Side-chain replacements in a nanobody designed against an Enterococcus head-tail connector protein

Target sequence, possibly a single domain of the protein: MTIEELKNYLRIDTKSDDSLLEMLRLSAEAYILGAVDNQEQAKLDARFKLAVALLVGSWYESRSNESASTSEIPFGVQSIITQLRGV

Starting nanobody (VHH, 117 residues): DVQLVESGGGVVQPGGSLRLSCVASGYTSGILGMGWYRQAPGKEREKVAHIFYRDLTRYADSAKGRFTISRDESKNTVYLQMNSLRPEDTAAYYCRAIVVAEDRTYWGQGTLVTVSS

Computed backbone of the complex, before any changes:
């Protein structure tokens, strides 16, 4: 998933956070792909991009309000990860 | 480059505990996740536990409830606390780091865990 695809998904118009968004994207991809057996097939699935965008969006939204000490991820991300294990 | 050094392996009786450590050095700012794999004789290397951004963790089914992965960022160290060990846990345990750019990963040399009565 490219940074421009991610920004389009999240409706982010600025370039000022590109370095942060790249780090968040890579971190989300590592987390999601760590749960699947067939990573190359998972990367091609449209649901993968959606899971990455949801997870990055959650982290990006909470970046300045650091009561986010929990390891919780959006339910939609967990559901997609389960689906990607079937590919 | 990242260098990984494991320690804490040994011989222990069933029901015992061990704590593995993996110290990362070099380009540690690019680490996206760290974790543990293991390989028993004659078997393929398998995932055990991993820790990611904001301390998100993932465990293999065989490790859930018995093993705990944790991190000390000030020491660039990841720990695997292994409790209620069984003979089936006997393996070489390898630390792995996932680093920025293109699926590059790094492995330690491994530390041997033997569980026998």
């Amino acid at each position: 998933m490219t940074i421009e695809e991610l920004k389009n998904y999240l409706r982010i118009d600025t370039k000022s956070d590109d370095s942060l968004l790249e780090m968040l994207r890579l971190s989300a991809e590592a987390y999601i792909l760590g749960a699947v057996d067939n990573q190359e097939q998972a990367k091609l699935d449209a649901r993968f991009k959606l899971a990455v965008a949801l997870l990055v969006g959650s982290w990006y939204e909470s970046r300045s309000n650091e009561s986010a000490s929990t390891s919780e991820i959006p339910f939609g991300v967990q559901s997609i990860i389960t689906q990607l294990r079937g590919v | 480059d990242v260098q990984l050094v494991e320690s804490g392996g040994g011989v222990v009786q069933p029901g015992g505990s061990l704590r593995l450590s993996c110290v990362a050095s070099g380009y540690t700012s690019g680490i996206l996740g760290m974790g543990w794999y293991r390989q028993a004789p004659g078997k393929e290397r398998e995932k055990v536990a991993h820790i990611f951004y904001r301390d998100l963790t993932r465990y293999a089914d065989s490790a859930k409830g018995r093993f705990t992965i944790s991190r000390d960022e000030s020491k660039n160290t990841v720990y695997l606390q292994m409790n209620s060990l069984r003979p089936e846990d006997t393996a070489a345990y390898y630390c792995r780091a996932i680093v920025v750019a293109e699926d590059r990963t790094y492995w330690g040399q491994g530390t041997l865990v033997t569980v026998s009565s």

The target site comprised helical residues in the stretch Met23–Ala35, together with Lys43, Trp59 and Ser62, and loop residues Val36, Arg63, Asn65 and Ala68–Ile73. The starting nanobody engaged it mainly through CDR2, with Leu32 of CDR1 alongside and framework Lys47 hydrogen-bonded to the backbone of target Gly34. Numbering ran sequentially along each chain and followed no antibody scheme. All structures and effects on binding were computational predictions, not measurements. Each step altered the parent sequence, meaning the best nanobody up to that point.

Step 1, F52L+I98R, was predicted to be severely damaging. In the parent, CDR2 Phe52 lay against target Ala30 and Tyr31, while CDR3 Ile98 only grazed Ala30. The variant could not be placed reliably on the target, and the effects of removing a ring and adding a charge could not be separated.

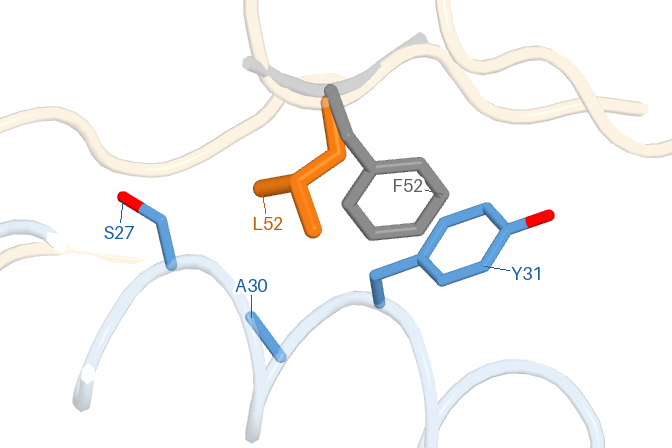
F52L overlaid on the parent pose near target Ser27, Ala30 and Tyr31, with the old side chain gray, the new one orange and target residues blue. These views use one predicted model apiece and draw its polar contacts as dashes; only those that persist from model to model count as bonds in the text.

In step 2, F52L alone gave a much poorer predicted binder, again without a dependable pose. This replacement was therefore sufficient for a large loss. Leucine is hydrophobic but lacks the flat face that probably suited target Ala30 and Tyr31.

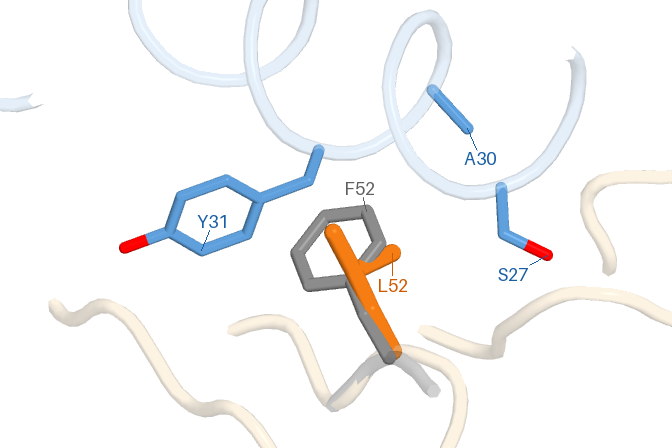
F52L overlaid on the parent pose near target Ser27, Ala30 and Tyr31.

With F52W in step 3, predicted affinity was far lower. No convincing complex emerged, so aromatic character alone was not enough. The larger indole may have been too wide for the space beside target Ala30 and Tyr31.

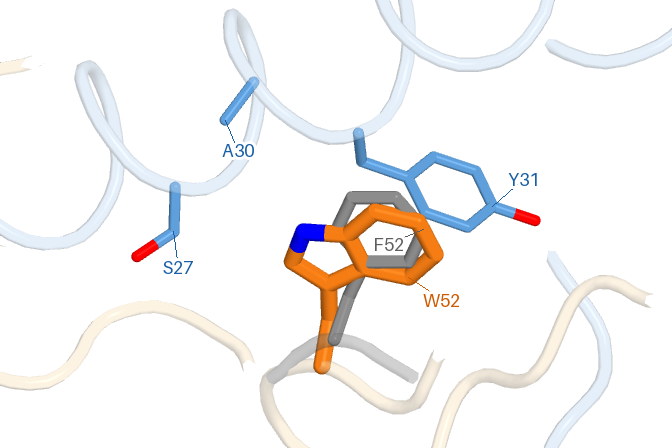
F52W with target Ser27, Ala30 and Tyr31.

Step 4, R58F, was predicted to be strongly deleterious. CDR2 Arg58 had hydrogen-bonded to the backbone and side chain of target Tyr31 and packed against Tyr31 and Ala35, although it lay near the like-charged target Arg85. Phenylalanine removed that charge but left the binding mode uncertain, perhaps because a rigid ring fitted poorly against this helix.

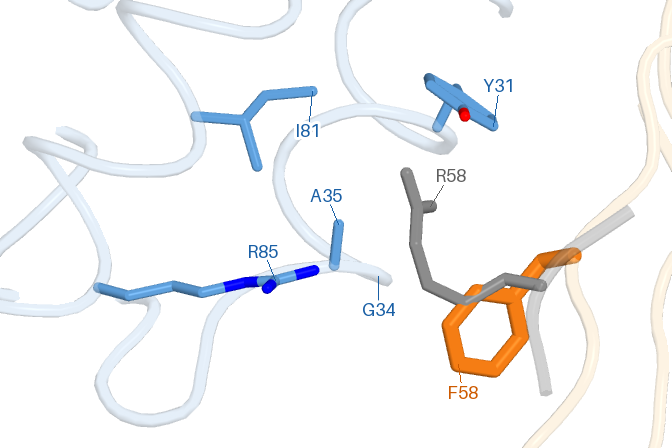
R58F with target Tyr31, Gly34, Ala35, Ile81 and Arg85.

The Y53K variant of step 5 was expected to be a much weaker binder. CDR2 Tyr53 had covered target Met23, Leu24, Ser27 and Trp59, a largely nonpolar patch. Lysine gave no reliable pose, plausibly because a slender, charged chain could not substitute for a broad ring there.

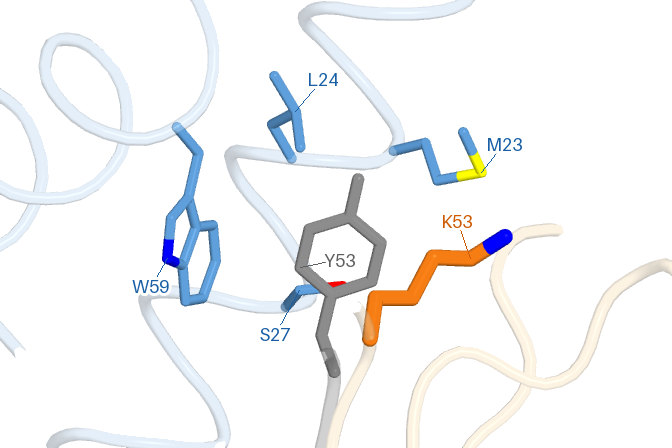
Y53K with target Met23, Leu24, Ser27 and Trp59.

Step 6, R58I, was predicted to be advantageous, and the variant became the parent sequence. Ile58 gave up the hydrogen bonds of arginine, kept the packing against target Tyr31 and Ala35, and added Gly34. Binder Val100 in CDR3 also gained contact with target Leu26. Relief of repulsion from target Arg85 may have helped, but phenylalanine had also been neutral in charge, so the compact shape of isoleucine probably mattered too.

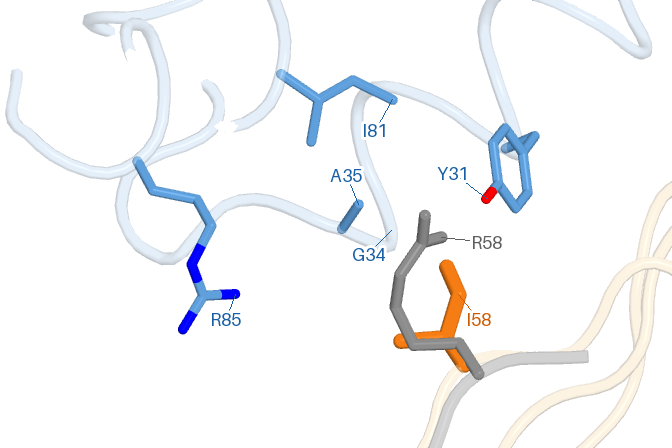
R58I with target Tyr31, Gly34, Ala35, Ile81 and Arg85.

When F52L was tried on this parent in step 7, predicted affinity was again much lower, and the model found no trustworthy pose. Binder Ile58 evidently did not compensate for losing the ring against target Ala30 and Tyr31.

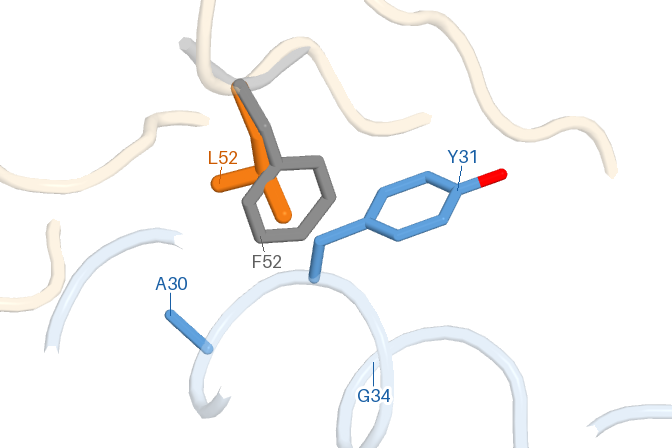
F52L overlaid on the parent pose near target Ala30, Tyr31 and Gly34.

L56F, in step 8, produced a far poorer predicted binder. CDR2 Leu56 had nestled among target Tyr31, Trp59, Ser71 and Ile73, where helical and loop residues met. The variant lacked a well-defined pose, suggesting that this hydrophobic recess could not accommodate the larger ring.

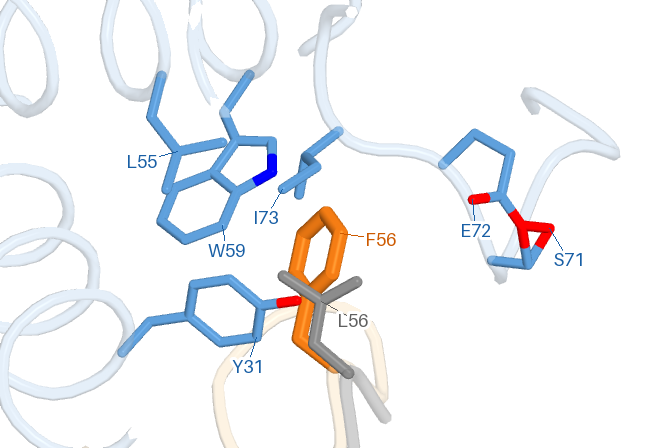
L56F with target Tyr31, Trp59, Ser71 and Ile73.

Step 9 combined R54S+V100S and was predicted to be highly damaging. CDR2 Arg54 had rested on target Trp59 and hydrogen-bonded to Ser62, while binder Val100 had packed against target Leu26. Serine offers neither the reach of arginine nor the nonpolar surface of valine. The complex was no longer modelled with confidence, and either replacement could have been responsible.

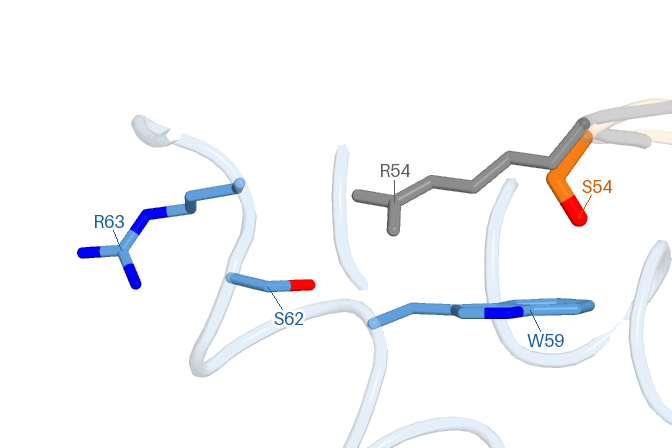
R54S overlaid on the parent pose near target Trp59, Ser62 and Arg63.

In step 10, L56V was expected to yield a much weaker binder. Val56 still touched target Tyr31, Trp59 and Ile73 but no longer reached Ser71, and binder Arg54 gained a hydrogen bond to the backbone of target Ser62. The shorter side chain may have underfilled the recess, although these modest contact changes did not fully explain so large a loss.

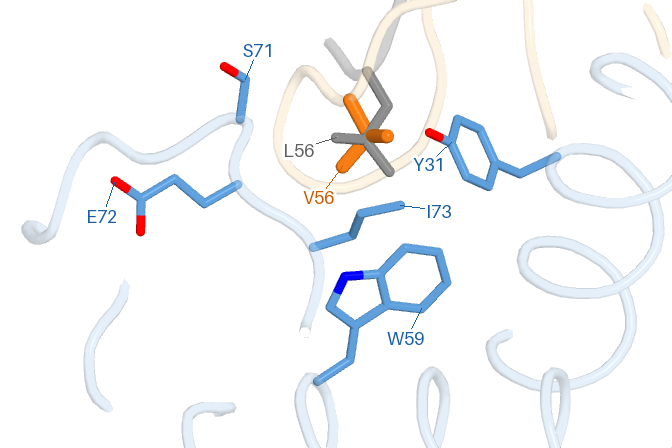
L56V with target Tyr31, Trp59, Ser71 and Ile73.

Predicted affinity was also far lower for L56I in step 11, which had no dependable pose. Isoleucine matches leucine in size but, like valine, branches next to the backbone. Taken together, the variants at position 56 suggested that the recess beside target Trp59 required the shape of leucine as well as its volume.

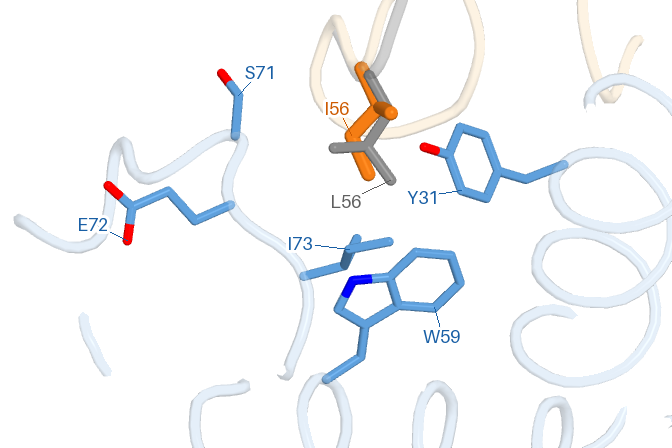
L56I overlaid on the parent pose near target Tyr31, Trp59, Ser71 and Ile73.

Step 12, Y53R, was predicted to be markedly deleterious. Like lysine, arginine left the nanobody without a credible placement. Despite its planar end, it probably brought an unwelcome charge to the patch around target Met23, Leu24 and Trp59.

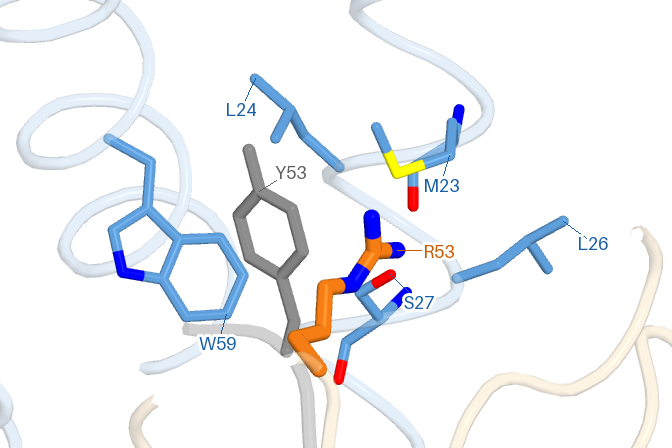
Y53R overlaid on the parent pose near target Met23, Leu24, Ser27 and Trp59.

L32N, in step 13, gave a better predicted binder and was carried forward with R58I. CDR1 Leu32 had packed against target Leu26 and Ala30. Asn32 kept Leu26 but exchanged Ala30 for Ser27, while binder Val100 picked up the Ala30 contact. The amide may have suited the polar serine while leaving the nonpolar surface to valine.

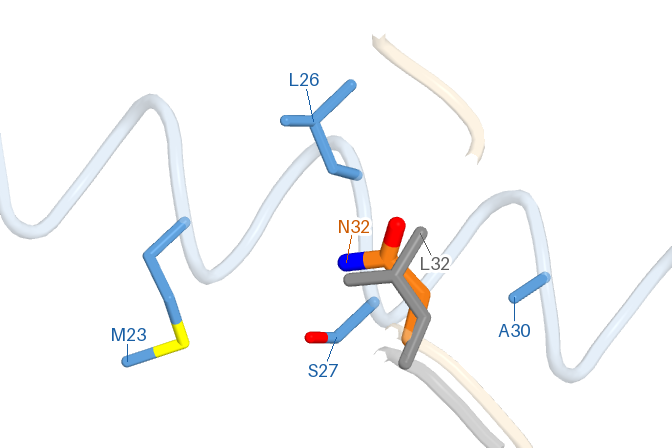
L32N with target Leu26, Ser27 and Ala30.

Step 14 applied F52L to the new parent, and once more it was predicted to be severely damaging, with no reliable pose. The apparent need for a ring against target Ala30 and Tyr31 had persisted through the changes around it.

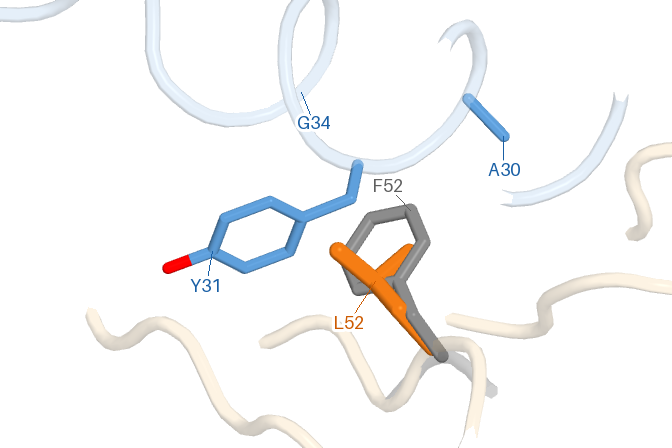
F52L overlaid on the parent pose near target Ala30, Tyr31 and Gly34.

In step 15, F52Y+R96Q was predicted to be beneficial, and both replacements entered the parent sequence. Tyr52 preserved the packing against target Ala30 and Tyr31, consistent with a preference for a six-membered ring. CDR3 Arg96 had only brushed target Gln39, and Gln96 made no consistent contact. The contacts did not explain the gain, and neither replacement was tested alone.

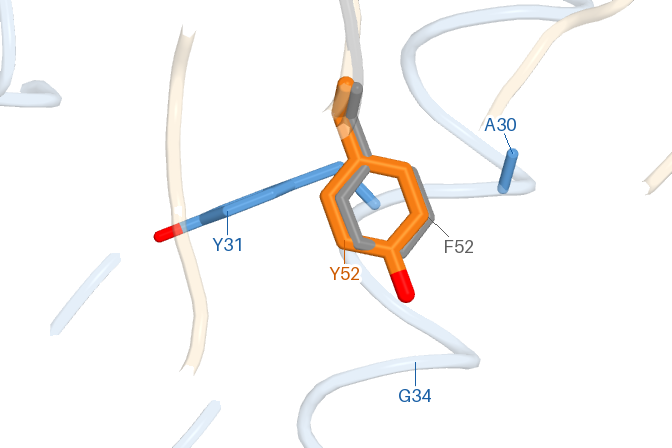
F52Y with target Ala30, Tyr31 and Gly34.

The step 16 variant, N32S+Y52M, was expected to be a far weaker binder and could not be positioned with confidence. In the parent, binder Asn32 packed against target Leu26 and Ser27 and by now also hydrogen-bonded to Ser27. Serine shortened that side chain, while methionine removed the ring facing target Ala30 and Tyr31. The latter change resembled F52L, but the individual effects remained unresolved.

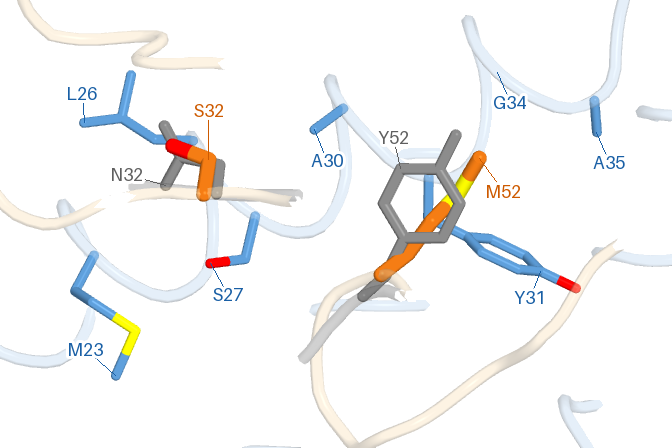
N32S+Y52M overlaid on the parent pose near target Leu26, Ser27, Ala30 and Tyr31.

The best design overall was that of step 15, carrying L32N+F52Y+R58I+R96Q. Its interface was modelled with confidence, and its predicted affinity was far higher than that of the starting nanobody.

Final nanobody: DVQLVESGGGVVQPGGSLRLSCVASGYTSGINGMGWYRQAPGKEREKVAHIYYRDLTIYADSAKGRFTISRDESKNTVYLQMNSLRPEDTAAYYCQAIVVAEDRTYWGQGTLVTVSS

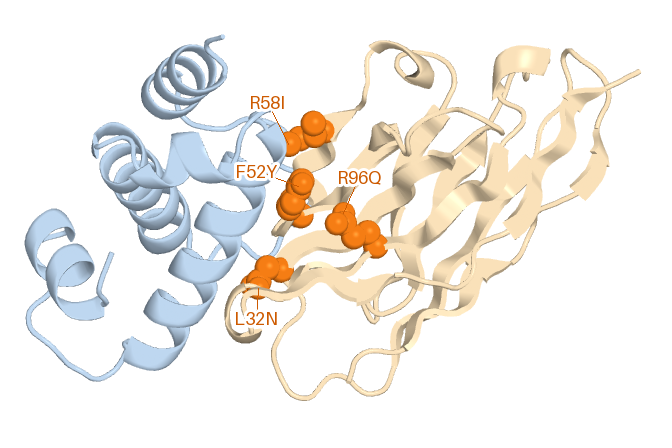
The whole final complex, with the target pale blue, the nanobody pale orange and side chains that differ from the start shown as orange spheres.

For this target, the predictions favored an interface carried by closely fitted CDR2 side chains: phenylalanine or tyrosine at binder position 52 against target Ala30 and Tyr31, tyrosine at 53 over Met23, Leu24, Ser27 and Trp59, leucine at 56 among Tyr31, Trp59, Ser71 and Ile73, and compact, uncharged isoleucine at 58 against Tyr31, Gly34 and Ala35. At binder position 32 they preferred asparagine, whose amide could bond to target Ser27. The best model also kept binder Arg54 at target Trp59 and Ser62, binder Val100 at target Leu26, Glu29 and Ala30, and binder Lys47 at target Gly34, although none was varied alone. The predictions disfavored leucine or tryptophan at 52, a positive charge at 53, a change of size or branching at 56, phenylalanine at 58, and serines at 54 and 100 together.